Tuning a minibinder against an Hpt domain, swap by swap

The starting design is a 66-residue minibinder with two helices, and the model finds no convincing way to seat it on its target, an Hpt domain-containing protein from Micrococcaceae. All structures and binding effects here come from computation, and none from the laboratory.

Target: MHLVGFGTKLDTAPIRKLAEDLSAEAALRFVDDYLGMLPGRLKRILRAVDQEDAKVALDALLSLRVTSSMSGALDTAASCRELESLVRAGHFAQARAEATRLSTELHYLQDAAPDVLQRARDELSRTSWN

Starting design: PPPRDDEGLTREERKRRYLFYAKFLAKDYIADGIAAAEDDDDDDDPLEQAIRNADRLLRSTAADLD

This is the structural model for those sequences.
């Protein structure tokens, strides 16, 4: 048993703002792209941390953190900040452990991607903000 | 003066932030394509597809901002 709800829940405020400024379709496309890129992004992070390549690790983590924030995956963004701190400090053993935990969370999010997209679609079709 | 949202940003500032985020997604498409091409030295199809996906994302974002 793991934290199923942690990695599968998107905060709705970022995607609502995106839909208001662009369109609901654009917001869903960003979320879909974000979810689709997770396996490759995770692979880059794990490899860089294992190789103790701080420059590549921090670049990949920055990318994941920023796109997670935009998509509403705020727990993932927080995990990225923690992992960035460990990499900057040179604490690679701890960074590997935290990266493994992040991998687990992202796999839950990847497995839930169709449901996450459907919940986002449902959210954007309602009157919600004002 | 242009209205600001609850984060203190105008609509123009939010548009620039969205384009900035789209560039991160496009960068990830390129990074994945480079990694896939390196695994298969003579096949550039994954990189070409990654470039098309990144270009599509950036162009659609720019069009949505207009």
């Amino acid at each position: 048993m793991h934290l199923v709800g942690f990695g599968t829940k998107l905060d709705t405020a970022p995607i609502r703002k995106l839909a208001e400024d662009l369109s609901a379709e654009a917001a869903l496309r960003f979320v879909d792209d974000y979810l689709g890129m997770l396996p490759g992004r995770l692979k880059r992070i794990l490899r860089a941390v294992d190789q103790e390549d701080a420059k590549v690790a921090l670049d990949a983590l920055l990318s994941l953190r920023v796109t997670s924030s935009m998509s509403g995956a705020l727990d993932t963004a927080a995990s990225c900040r923690e992992l960035e701190s460990l990499v900057r400090a040179g604490h690679f053993a701890q960074a590997r452990a935290e990266a493994t935990r992040l991998s687990t969370e992202l796999h839950y999010l990847q497995d839930a991607a169709p449901d996450v997209l459907q919940r986002a679609r449902d959210e954007l079709s309602r009157t919600s903000w004002n | 003066p242009p209205p600001r949202d609850d984060e203190g940003l105008t609509r123009e500032e939010r548009k620039r932030r969205y384009l900035f985020y789209a560039k991160f997604l496009a960068k990830d498409y390129i990074a994945d394509g480079i990694a896939a091409a390196e695994d298969d030295d003579d096949d550039d199809d994954p990189l070409e597809q990654a470039i098309r996906n990144a270009d599509r994302l950036l162009r659609s974002t720019a069009a949505d901002l207009d």

Each variant makes one or more swaps in the binder and is compared with the template, the best design so far.

Tyr21Ala, in helix 1, is predicted to stabilize the complex greatly. The binder now settles into place, with its Ala21 against target Phe30 and Met70. Tyrosine was probably too bulky for this hydrophobic spot, whereas a methyl group lets the helix lie close. This variant becomes the template.

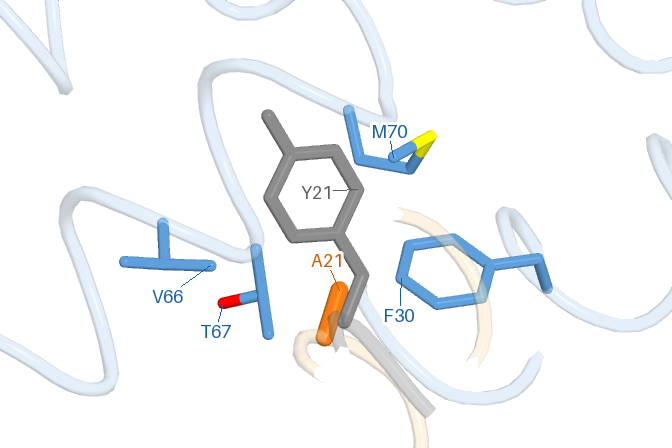
Tyr21Ala near target Phe30, Val66, Thr67 and Met70, with the old side chain gray, the new one orange and target residues blue. Each close-up shows one of several predicted models, with close polar atoms joined by dashes; some don't hold up in repeat predictions, and the text doesn't count them.

Ala35Met in helix 1, with Pro46Leu and Ser60Asn in helix 2, makes binding more likely, by the model. Where alanine had no lasting contact, Met35 lies along target Lys43, Arg44 and Arg47, whose long aliphatic stems can accommodate a flexible nonpolar chain. Binder Asp39 also gains a salt bridge to target Arg47. Position 46 stays off the target, and position 60 still touches target Arg29. Methionine is a plausible contributor, but is not tested alone. All three swaps enter the template.

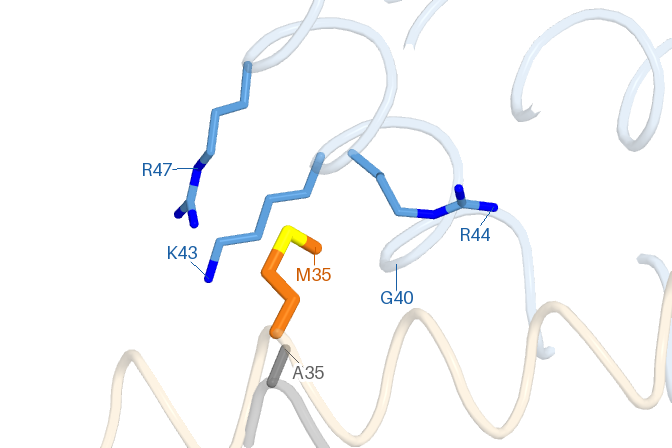
Ala35Met with target Gly40, Lys43, Arg44 and Arg47.

Ala22Lys, in helix 1, is predicted to destabilize the complex severely. Alanine only grazes target Phe30, while lysine presses against it and forms a salt bridge with target Asp33. Meanwhile, binder Tyr29 loses its hydrogen bond to that aspartate. The long chain may crowd a close fit, costing more than the charge pair returns. The template keeps alanine.

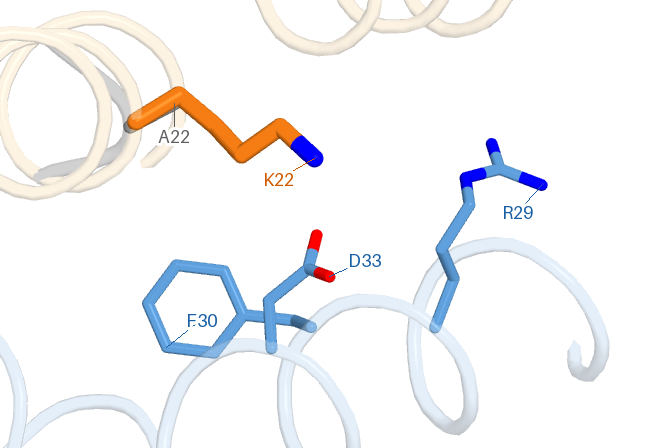
Ala22Lys with target Arg29, Phe30 and Asp33.

With Arg17Ala, Leu25Val and Asp39Glu, all in helix 1, the binder is much less likely to bind, by the model. Leu25 spans target Phe30, Met37 and Thr67, but the shorter valine misses the threonine. Glu39 keeps the salt bridge to target Lys43 and loses the one to Arg47. Position 17 brushes target Met70 either way. Poorer filling and weaker charge pairing could both matter, and none of the swaps is kept.

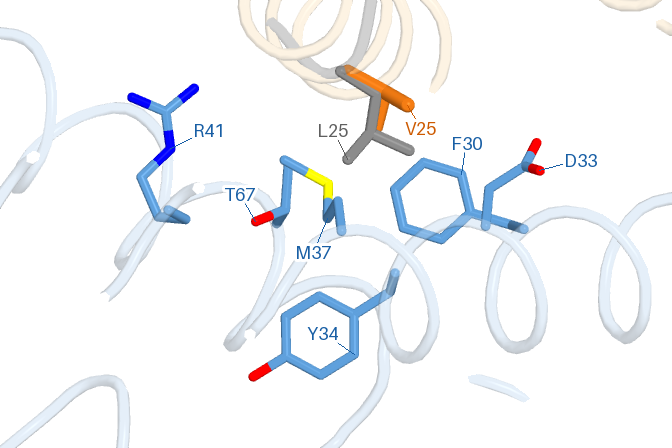
Leu25Val with target Phe30, Met37, Thr67 and their neighbors.

Lys27Asp, in helix 1, leaves predicted stability about the same. Lysine pairs with target Asp59 but also sits near the like charge of target Arg44, and aspartate contacts neither consistently. Losing an attraction and a repulsion together may roughly balance out. Lys27 stays in the template.

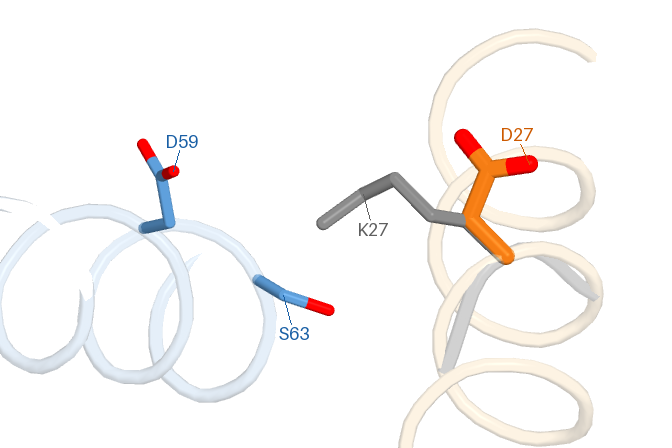
Lys27Asp with target Asp59 and Ser63.

Arg17His, Ala31Glu and Met35Phe, along helix 1, are together predicted to destabilize the complex. Ala31 rests on target Arg44; glutamate forms a salt bridge there but brings its charge near target Asp59. The rigid Phe35 ring only skims target Lys43 and Arg47, apparently fitting less well than methionine, and binder Asp39 loses its bridge to Arg47. Position 17 remains marginal. The template is unchanged.

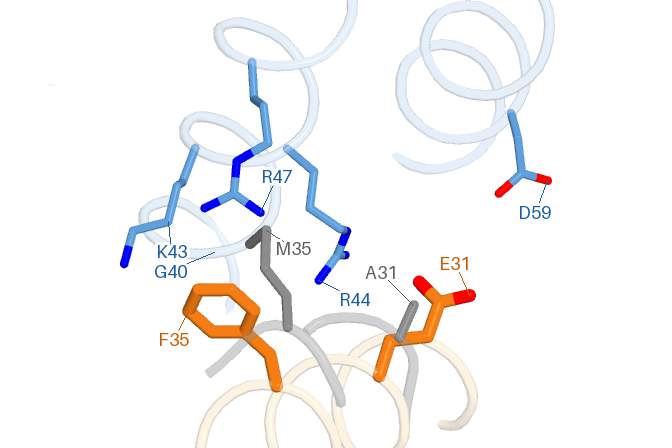
Met35Phe and Ala31Glu with target Lys43, Arg44, Arg47 and Asp59.

A variant combining Glu7Met in a loop, Tyr29His in helix 1 and Leu65Asp in helix 2 is far less likely to bind, by the model, and has no reliable placement. In the template, Tyr29 hydrogen-bonds to target Asp33 and leans on Met37, Leu65 lightly touches target Leu22, and Glu7 has no regular partner. A charge beside the target's leucine could be unfavorable, but the contacts cannot identify the cause. All three swaps are dropped.

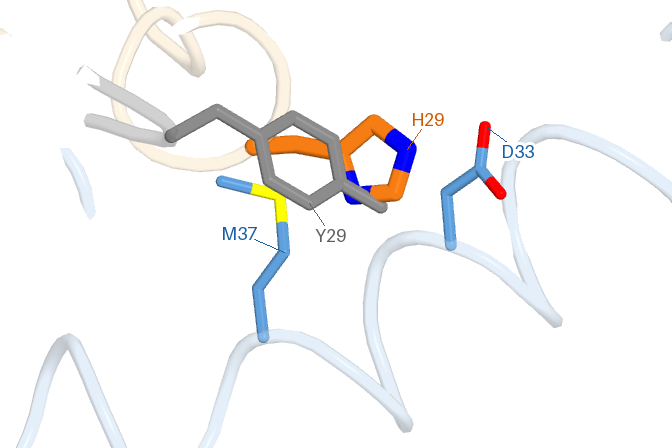
Tyr29His with target Asp33 and Met37.

Leu25Arg alone is predicted to destabilize the complex strongly. Arginine retains leucine's contacts with target Phe30, Met37 and Thr67 and adds a salt bridge to target Asp33, while binder Leu57 loses touch with that aspartate. Placing a charged group in this largely nonpolar patch probably costs more than the bridge repays. Leucine stays.

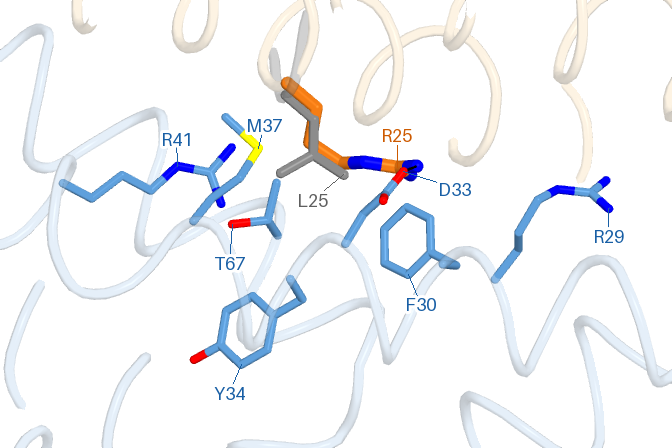
Leu25Arg with target Phe30, Asp33, Met37 and Thr67.

After Tyr29Val, the binder is about as likely to bind as the template, by the model. Valine gives up the hydrogen bond to target Asp33 but still meets target Met37. That suggests the hydrogen bond is dispensable, so its loss alone is unlikely to explain the Ala22Lys result. The template retains tyrosine.

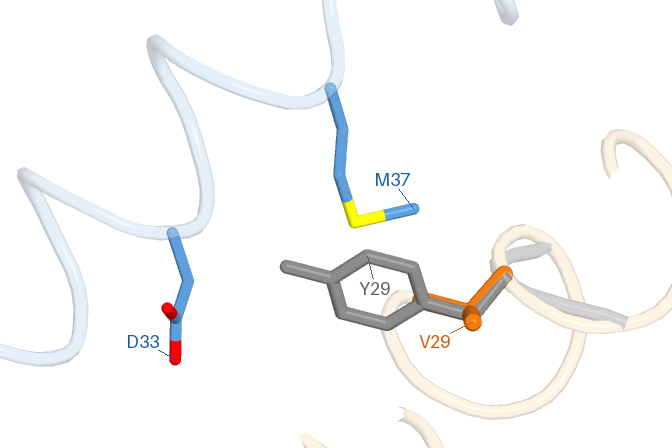
Tyr29Val with target Asp33 and Met37.

Lys23Leu and Phe24Leu in helix 1, with Asp64Gly in helix 2, are predicted to destabilize the complex substantially. Position 23 has no stable target contact before or after. Leu24 keeps phenylalanine's contacts with target Ser63 and Val66 but not Leu62. Asp64 rests on target Ala26 and forms a salt bridge with Arg29; glycine loses the bridge, only grazes target Leu22 and Ala26, and may also loosen the helix. This set is not carried forward.

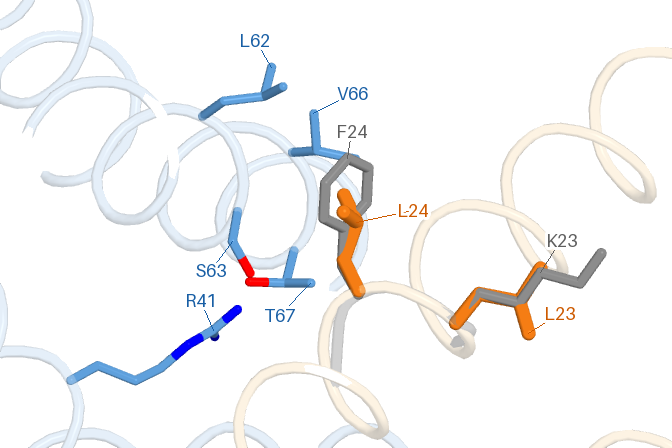
Phe24Leu and Lys23Leu with target Leu62, Ser63 and Val66.

Phe24Leu, this time with the loop swap Asp41Gly, is predicted to stabilize the complex. Leu24 again touches target Ser63 and Val66 without reaching Leu62, and position 41 stays clear of the target, so the contacts do not explain the gain. Leucine is evidently tolerated, which points to Lys23Leu or Asp64Gly as the likelier trouble in the previous variant. Both Leu24 and Gly41 join the template.

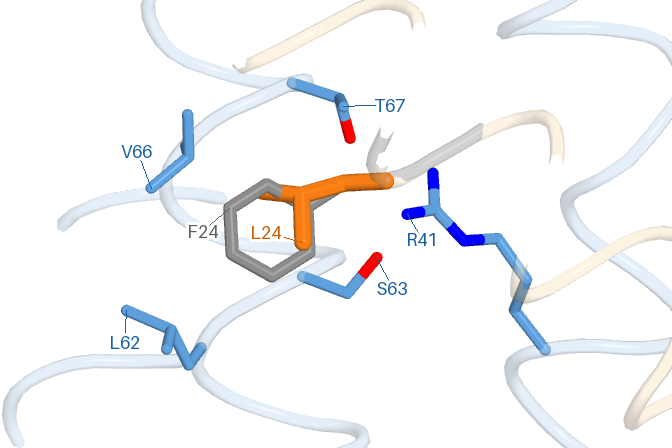
Phe24Leu with target Leu62, Ser63 and Val66.

Asp32Asn, in helix 1, makes little difference to predicted stability. Aspartate lies against target Gly40 and Arg41, hydrogen-bonds to the Arg41 backbone and pairs with Arg44. Neutral asparagine keeps only the glycine contact, and binder Asp6 loses its bridge to target Lys17. These polar links may be worth little once competition with water is considered. Asp32 remains.

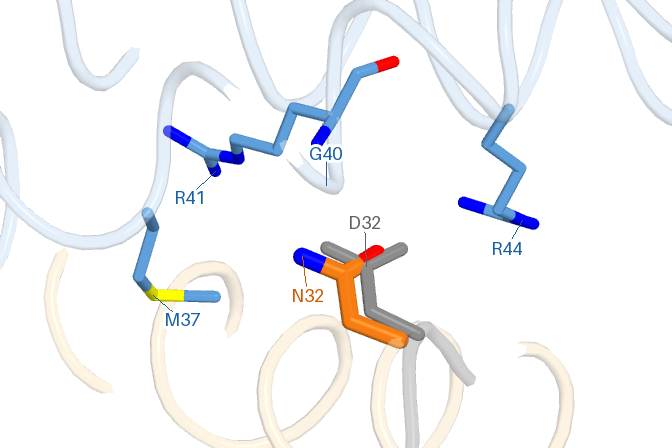
Asp32Asn with target Gly40, Arg41 and Arg44.

Ala21Arg, Tyr29Leu and Leu65Phe together leave the binder far less likely to bind, by the model. It no longer has a dependable position, so Ala21's fit against target Phe30 and Met70 disappears, along with the contacts at binder positions 29 and 65. Arginine is the natural suspect, since bulky tyrosine at 21 also left the binder unseated, but the other swaps may contribute. The template stands.

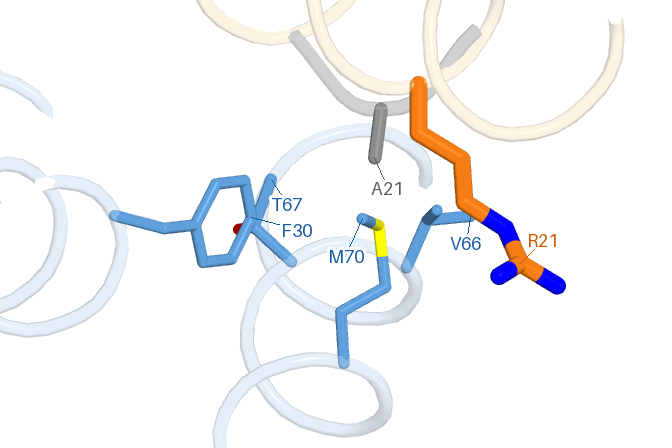
Ala21Arg with target Phe30, Val66, Thr67 and Met70.

With Leu57Ile, in helix 2, predicted stability is essentially unchanged. Both isomers lie against target Asp33, although binder Tyr29 loses its hydrogen bond there. This contact seems to tolerate either branching pattern, and the template keeps leucine.

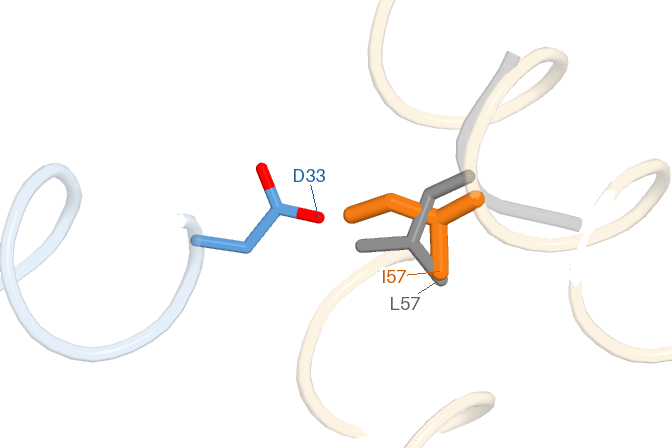
Leu57Ile with target Asp33.

The pair Met35Glu and Asp39Tyr is predicted to destabilize the complex. Glu35 trades methionine's packing for salt bridges to target Arg44 and Arg47, while Tyr39 loses aspartate's bridges to target Lys43 and Arg47 and finds no replacement. Binder Ala31 also loses contact with target Arg44. This basic patch may prefer a nonpolar chain along its stems and an acid at its tips. Neither swap is adopted.

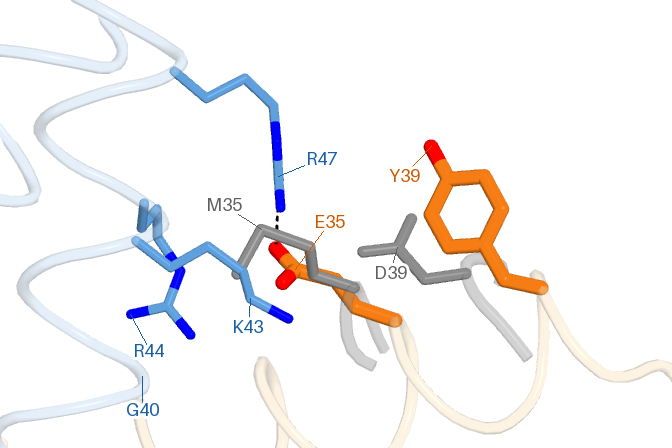
Met35Glu and Asp39Tyr with target Lys43, Arg44 and Arg47.

Ala22Gln makes binding less likely, by the model. Glutamine bears more fully on target Phe30 than alanine does, while binder Asp5 loses its bridge to target Lys17 and binder Asp32 its hydrogen bond to the target Arg41 backbone. Since neutral glutamine and charged lysine both fare worse, limited room is a reasonable explanation. Alanine stays.

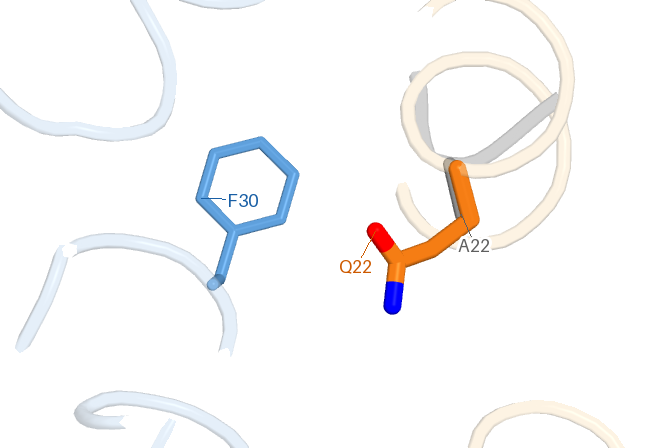
Ala22Gln with target Phe30.

The best design overall carries Tyr21Ala, Phe24Leu, Ala35Met, Asp41Gly, Pro46Leu and Ser60Asn. By the model, it is far more likely to bind than the starting design, and its interface is confidently placed.

Final design: PPPRDDEGLTREERKRRYLFAAKLLAKDYIADGIMAAEDDGDDDDLLEQAIRNADRLLRNTAADLD

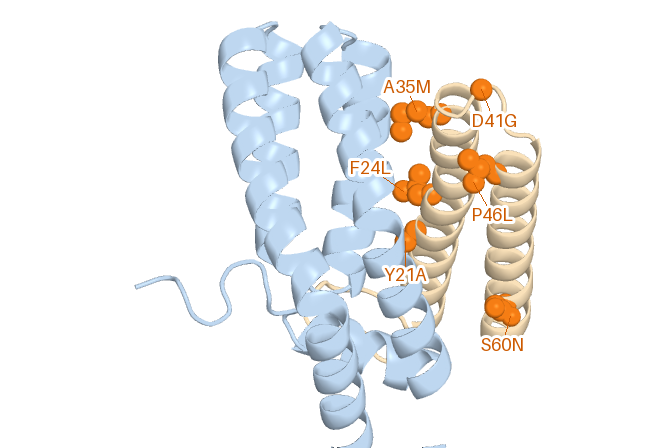
The whole final complex, with the target pale blue, the binder pale orange and side chains that differ from the start as orange spheres.

The predictions favor a binder whose first helix lies close against the target's hydrophobic surface around Phe30, Met37, Val66 and Met70. The clearest preferences are for small side chains at binder positions 21 and 22, both alanine, and for nonpolar leucine at 25. Binder Tyr18, Phe20 and Leu24 extend this packing.

Around that core, the favored design matches the target's charges. Binder Met35 lies along target Lys43, Arg44 and Arg47, with binder Asp28, Asp32 and Asp39 pairing with the basic residues of that region. Binder Asp64 meets target Arg29, and binder Asp5, Asp6 and Arg14 engage target Lys17 and Asp21. Support for positions 35, 39 and 64 comes only from combined swaps, while 27, 29, 32 and 57 each tolerate the single swap tried alone.

The predictions argue against bulk at binder position 21, long side chains at 22 and a positive charge at 25. Here, an extra salt bridge is not expected to make up for disturbing the close hydrophobic fit.